# Design review: a minibinder against a MIP18 family-like domain-containing protein

The target was a MIP18 family-like domain-containing protein, or possibly one domain of it: MNNNDTVLDALSEVVDPEMGISVTELGLIYGVERKQGHVEVTMTLTSPGCPVAPEIMAAVHRAALSVEDVESVHVNLTFSPVWNPRIHATEDAQMELGVF

The starting design was a minibinder of 91 residues: GLPPFAPLFTEKGGERFDLLVNVAGIGMEVRLDFKNLTAEVQFDDRPEIIFNATVLEHDFDEKRDTILVAFSFTDKDGELQLYALRARRLQ

A model of the two together, with the target as the first chain:
């Protein structure tokens, strides 16, 4: 496994507090790039007006920063593409959300 | 600018710390105030702009002698920017 998988594993522990489902299962993590001690995370939110956005993004930063030899993390928040649970969420998450 | 290095901190007293960041093409100085949970962020390539940031969380890792901090600010385009840094003590 490469270093990107290690960061993704750490991110899987971050839970969206409104949904109760991990951000990786929801498909909110669009990408992770690691360059030596720096991690760039591209992610989205379930809606642009999410009131807990800073809290979720800080938890993502914390999780990525916890990985060995990571010294800085930057999160790029994007809504391109707009999050679509039928496309982005795992089958298990879709079942839990009631999206078929 | 400075050569790439791990983020470094210096103590300024009164729960204030200055960070120097030069990693992965990101050059900035961050002036932290943990008492008020605020920070000033100044990027090396735009030194005339100082962003006023909120400290979202911070901790001190005693084993590694490092500051852990996450902070956010709204940039000039109105976009929310978030950073998390592990900074070592400047010796």
């Amino acid at each position: 496994m490469n270093n990107n998988d290690t960061v993704l594993d750490a991110l899987s522990e971050v839970v969206d507090p409104e949904m109760g489902i991990s951000v990786t299962e929801l498909g909110l993590i669009y990408g992770v790039e690691r360059k030596q001690g720096h991690v760039e995370v591209t992610m989205t939110l379930t809606s642009p007006g999410c009131p807990v956005a800073p809290e979720i993004m800080a938890a993502v930063h914390r999780a990525a920063l916890s990985v060995e030899d990571v010294e800085s993390v930057h999160v790029n928040l994007t809504f391109s593409p707009v999050w679509n649970p039928r496309i982005h969420a795992t089958e298990d998450a879709q079942m839990e959300l009631g999206v078929f | 600018g400075l050569p790439p290095f791990a983020p470094l901190f210096t103590e300024k007293g009164g729960e204030r710390f200055d960070l120097l960041v030069n990693v992965a093409g990101i050059g900035m100085e961050v002036r932290l105030d943990f008492k008020n949970l605020t920070a000033e962020v100044q990027f090396d390539d735009r030194p005339e702009i100082i962003f006023n940031a909120t400290v979202l969380e911070h901790d001190f890792d005693e084993k590694r002698d490092t500051i852990l901090v996450a902070f956010s600010f709204t940039d000039k385009d109105g976009e929310l920017q978030l950073y998390a840094l592990r900074a070592r003590r400047l010796q």

The site combined a stretch of target β-sheet, around S72, V73, H74 and the neighbouring H38, with a helix bearing M57, H61 and R62. The starting binder met it mainly through strand 7, where binder A84 and R86 made backbone hydrogen bonds with target V73 and E71. Side chains alternated along this strand: binder L82 and A84 faced the helix, while Q81, Y83 and L85 lay over target H74 and S72. Around them, binder V23 touched target H38, and binder E57 and R88 formed salt bridges with target R62 and E71, respectively.

All structures and changes in binding described here were computed, and none was measured. Each variant was made from, and compared with, the best design at that point, called the parent.

## Q81Y + A84I

The double mutation Q81Y + A84I, both in strand 7, was predicted to be damaging. In the parent, binder Q81 hydrogen-bonded to target H74, and binder A84 sat against target H61 while its backbone paired with target V73. The variant could not be placed reliably on the target, so its contacts are unknown. A branched isoleucine may have been too bulky beside the helix, or the tyrosine may have disrupted the polar contact, but neither was tested alone. The starting design remained the parent.

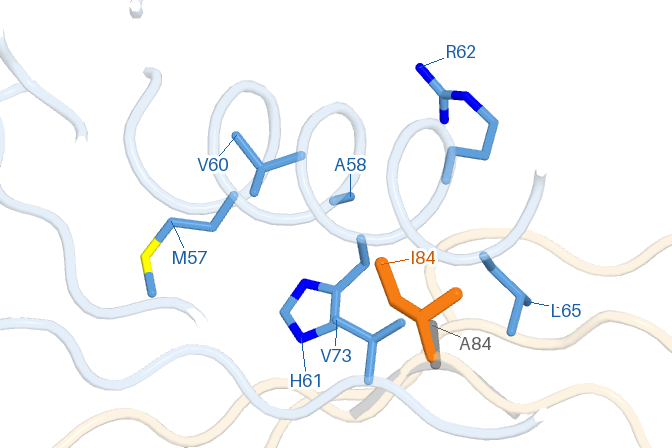
A84I, with the variant overlaid on the parent's pose, showing the old side chain in gray, the new one in orange and target residues including H61, L65 and V73 in blue. Only one of the repeated predictions is pictured each time, with dashes for its possible hydrogen bonds; the text counts only contacts that most of the models share.

## Y83W

Y83W, in the middle of strand 7, was expected to enhance affinity. The tyrosine had rested against target H74, and the tryptophan kept that contact while also reaching target H38. Histidine rings offer flat surfaces to an aromatic partner, and the larger indole probably helped by spanning residues on separate target strands. The mutation was carried forward.

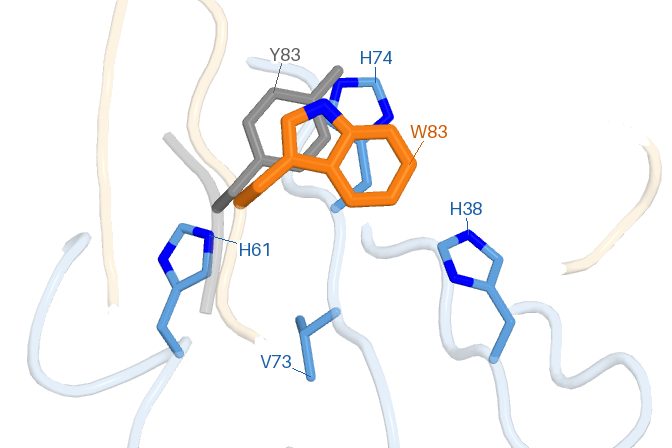
Y83W beside target H38, H61, V73 and H74.

## P7I

A large predicted gain followed from P7I, in strand 1. Proline had only grazed target E71, whereas isoleucine settled against it. Nearby, binder F5 gained contacts with target G37, H38 and E71. Glutamate is charged at its tip, but its methylene groups can support a nonpolar neighbour. Removing the proline ring may also have freed the backbone to bring F5 onto the target, which would help explain the size of the effect. I7 joined W83 in the parent.

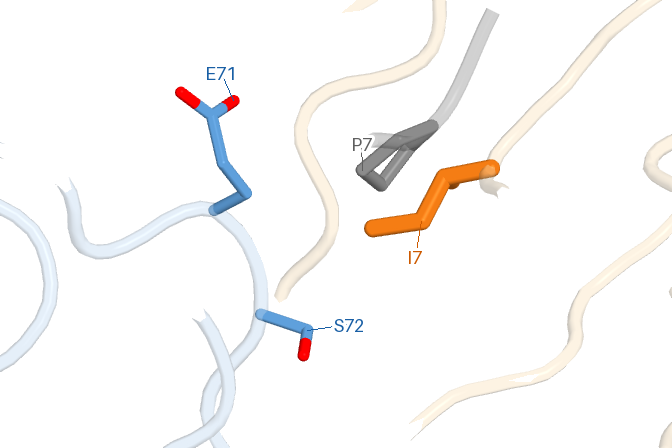
P7I next to target E71 and S72.

## E79V

E79V, near the beginning of strand 7, was predicted to be tolerated, with no clear change in binding. The glutamate had made glancing contact with target N76, L77 and T78, and the valine merely brushed target L77. Apparently little was given up, and the added hydrophobic surface found little to cover. The parent was kept.

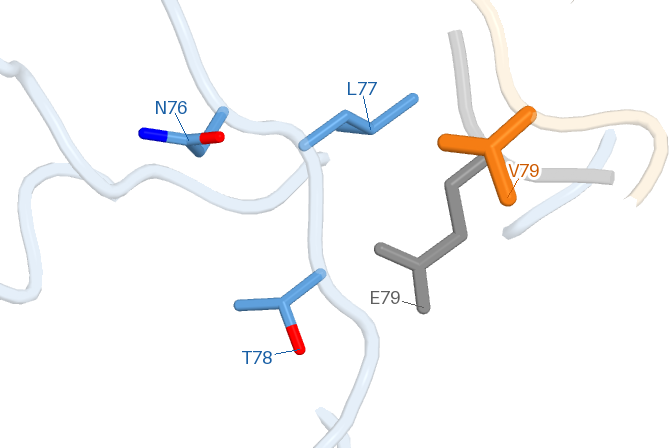
E79V alongside target N76, L77 and T78.

## E79A

Shortening the same residue with E79A also left predicted affinity about where it was. Alanine had no persistent contact with the target, so even the faint contacts of the glutamate were gone. Together with the valine result, this suggested that the side chain at binder position 79 contributed little in this parent. E79 stayed.

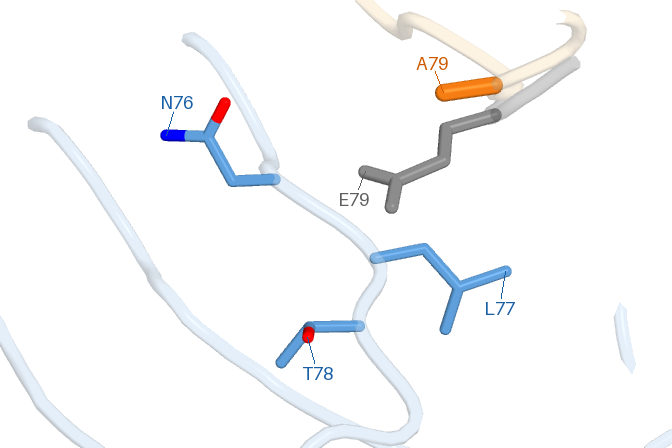
E79A with the target segment from N76 to T78.

## V23F + L85V

Combining mutations in strands 2 and 7, V23F + L85V made the design far less likely to bind, by the model. Binder V23 had lain against target H38, and binder L85 against target S72. No dependable arrangement of the complex emerged for the variant. Phenylalanine could have crowded target H38, and the shorter valine could have fallen short of target S72, but these are inferences from size alone. Neither mutation was retained.

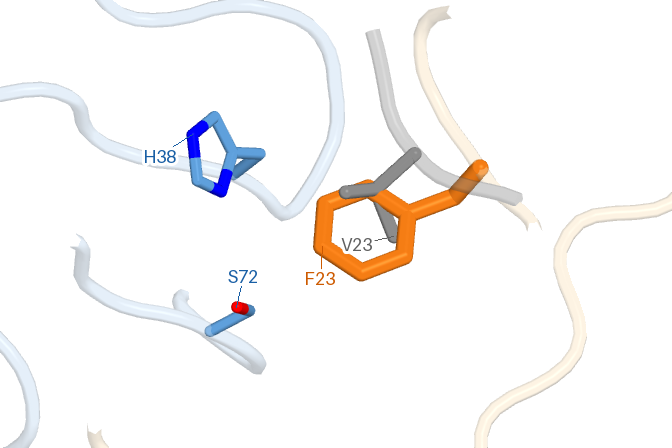
V23F near target H38 and S72.

## E57I + L80K

E57I + L80K, in strands 5 and 7, was expected to reduce affinity. The salt bridge from binder E57 to target R62 gave way to a marginal isoleucine contact. Binder L80 had covered target M57, whereas the lysine found no lasting partner, and binder A70 also lost its contact with target H61. The variant thus offered a nonpolar group to an arginine and a charge to a methionine. Either mismatch could have loosened the hold on the helix, and the parent was unchanged.

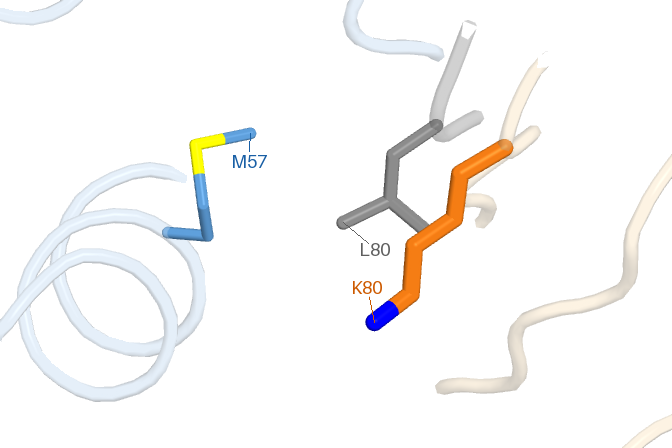
L80K and target M57.

## W83Y

The reversion W83Y produced a predicted loss. Tyrosine still lay against target H74 but no longer reached target H38, mirroring the earlier change at this position. The wider ring therefore appeared to remain useful even after P7I had brought binder F5 into contact with the same H38. Tryptophan was kept.

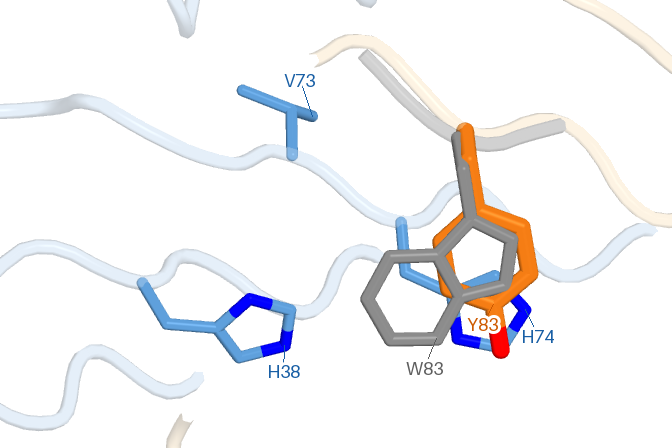
W83Y with target H38, V73 and H74.

## R86L

R86L, toward the end of strand 7, was predicted to be roughly neutral. The arginine had formed a salt bridge with target E71 and a hydrogen bond to the backbone of target V70. Leucine gave these up but preserved the backbone pairing and side-chain packing with target E71. Exposed polar interactions compete with water and often yield little net benefit, which may be why they were dispensable here. The parent retained R86.

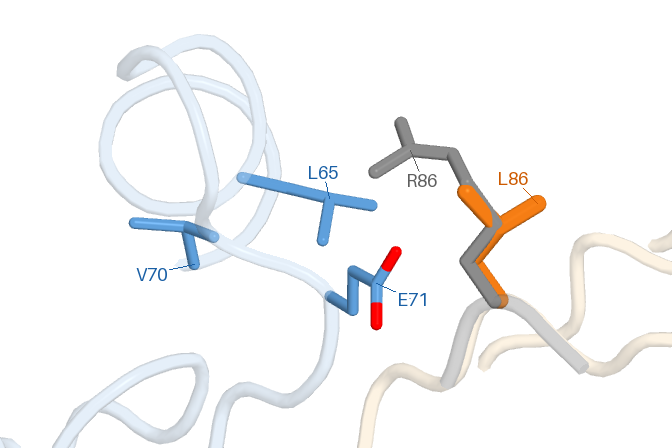
R86L among target L65, V70 and E71.

## Q81M

The single mutation Q81M was predicted to be severely damaging. In this parent, the glutamine hydrogen-bonded to target H74 and N76. Methionine made only a packing contact with H74, and elsewhere binder L68 came away from target L65. The two side chains have similar reach, so the likeliest cause was the loss of the amide, which can both donate and accept hydrogen bonds on this polar patch. The variant was set aside.

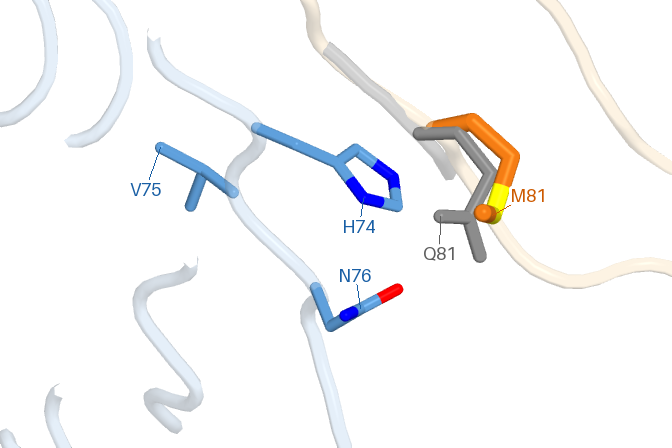
Q81M opposite target H74, V75 and N76.

## E79G + R86E

With E79G + R86E, at opposite ends of strand 7, the model indicated a large loss of affinity. Glycine dropped the light contacts with target N76, L77 and T78. Binder E86 kept its backbone pairing and packing with target E71, but lost the hydrogen bond to target V70 and replaced the salt bridge with neighbouring negative charges. Since leucine had been tolerated there, repulsion is a more plausible explanation than the absence of arginine. Glycine may also have destabilised the strand in a way that alanine and valine did not, so the blame cannot be assigned. Both mutations were dropped.

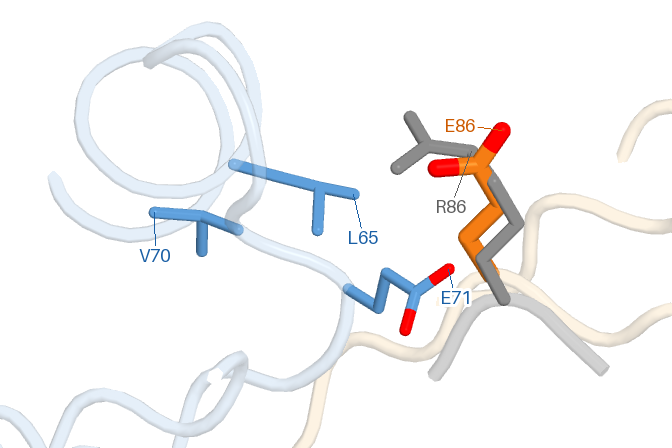
R86E with target L65, V70 and E71.

## I26H + E57V

The variant I26H + E57V, altering strands 3 and 5, was less likely to bind, by the model. Binder I26 had made no consistent contact, and histidine only skimmed target H38 and E40. Valine at binder position 57 lost the salt bridge to target R62, and binder A70 again parted from target H61. Both variants that removed E57 shared these losses, which points to a useful role for the glutamate, although each carried another mutation. The parent stood.

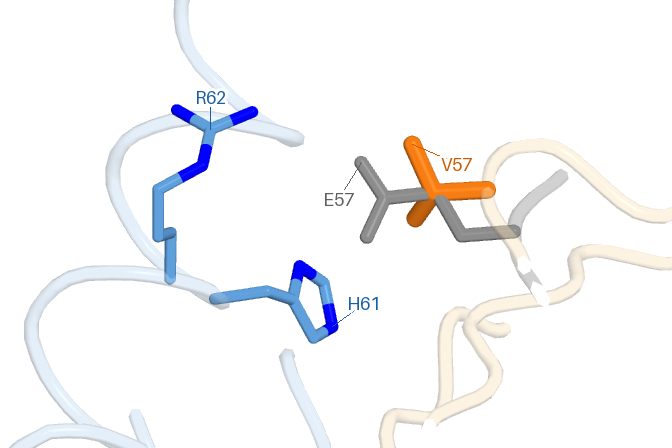
E57V near target H61 and R62.

## Q81N

Q81N, which shortens the side chain by a methylene while keeping its amide, was predicted to be advantageous. Asparagine held the hydrogen bond to target H74 and relinquished the one to target N76. Binder E79 now hydrogen-bonded to target N76 and T78, and binder L80 came to rest against target L77. The shorter amide may have let this end of strand 7 sit closer to the target, while preserving the polar chemistry that methionine lacked. This variant became the parent.

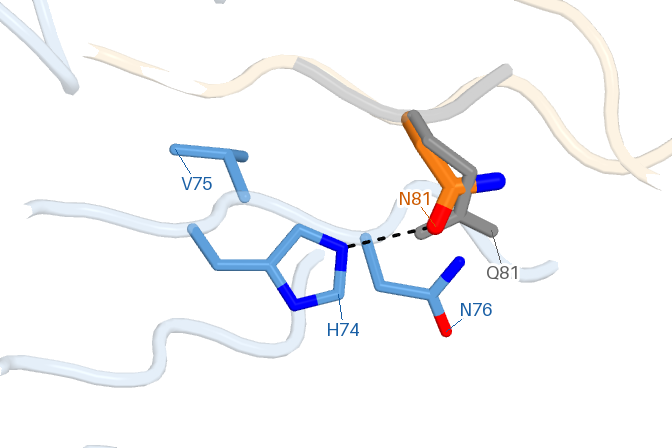
Q81N opposite target H74, V75 and N76.

## L68Y + L85F

Two aromatic replacements in strands 6 and 7, L68Y + L85F, gave a predicted gain. Binder Y68 maintained the leucine's contact with target L65 and added a hydrogen bond to target H61. Binder F85 lay against target S72, as leucine had. Meanwhile, binder R86 lost its salt bridge with target E71 but gained contact with target L65 and a hydrogen bond to the backbone of target V70. A ring tipped with a hydroxyl seems well matched to adjacent leucine and histidine side chains, though the benefit can only be credited to the pair. Both were carried forward.

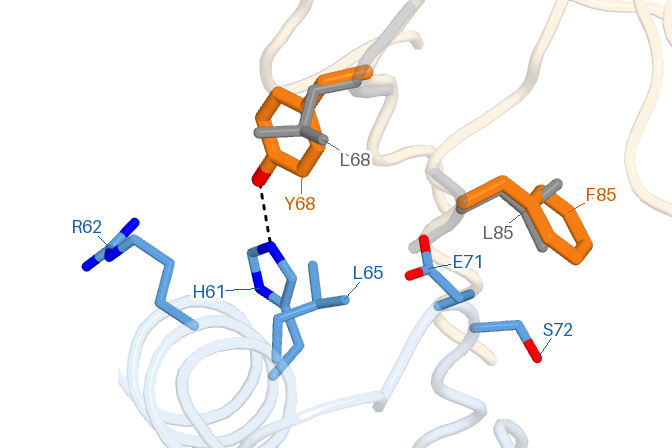
L68Y + L85F with target H61, R62, L65, E71 and S72.

## S72I

S72I, in the binder's strand 6, was expected to enhance affinity. The serine had not engaged the target in any sustained way, while isoleucine reached P54 and M57 on the target helix. A larger nonpolar side chain probably buried hydrophobic surface that serine had left open, and β-branched residues are also generally comfortable in strands. The mutation was adopted.

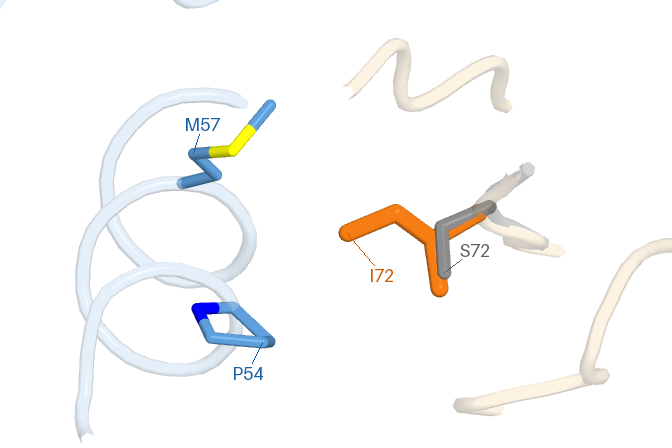
Binder S72I beside target P54 and M57.

## V23H

V23H, in strand 2, made no appreciable difference to predicted binding. The valine's contact with target H38 was exchanged for a hydrogen bond to the backbone of target Q36, and binder I26 took up contact with H38. In return, binder F5 lost its contacts with target G37 and E71, and binder A24 left target K35. The gains and losses appeared to cancel, and V23 was retained.

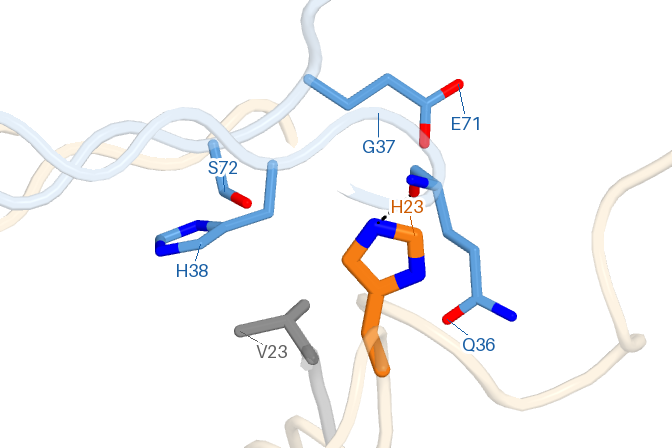
V23H among target Q36, G37, H38, E71 and S72.

## P7I + L68Y + S72I + Q81N + Y83W + L85F

The best design overall carried these six mutations: GLPPFAILFTEKGGERFDLLVNVAGIGMEVRLDFKNLTAEVQFDDRPEIIFNATVLEHDFDEKRDTIYVAFIFTDKDGELNLWAFRARRLQ

By the model, it was far more likely to bind than the starting design, and its interface was predicted with confidence.

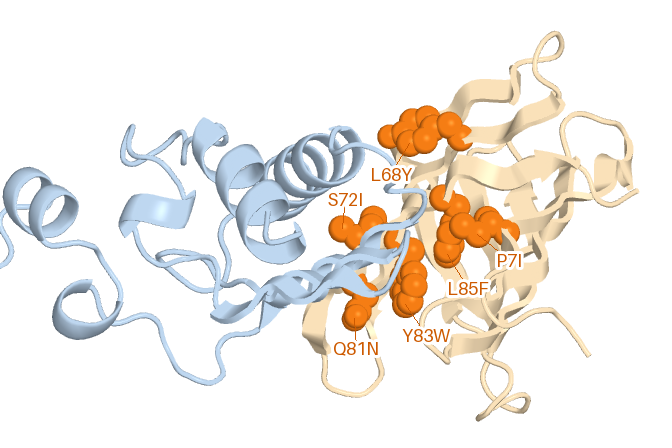
The whole final complex, with the target in pale blue, the binder in pale orange and the side chains that differ from the start as orange spheres.

## What the predictions favor for this target

The predictions favored a binder strand paired along the edge of the target sheet, with the backbones of binder L80, L82, A84 and R86 bonded to target L77, V75, V73 and E71. Over the sheet, they preferred an amide at binder position 81 for target H74, with asparagine ahead of glutamine, and tryptophan at 83 to span target H38 and H74. Isoleucine at binder position 7, accompanied by F5, covered the target loops around G37 and E71.

Against the helix, the favored surface was largely nonpolar: binder I72, L80 and L82 around target M57, and the small A70 and A84 against target H61. Binder E57 complemented target R62, while Y68 and F85 were supported as a pair.

The clearest things to avoid were proline at binder position 7 and methionine in place of the amide at 81. Evidence from double mutations, and so less certain, also argued against an acid at 86 facing target E71, lysine at 80, removal of E57, and the combinations Q81Y + A84I and V23F + L85V. Leucine at 86 and histidine at 23 were predicted to be tolerated. So were valine and alanine at 79, but both were tested before binder E79 formed hydrogen bonds with target N76 and T78, and that freedom may not extend to the final design.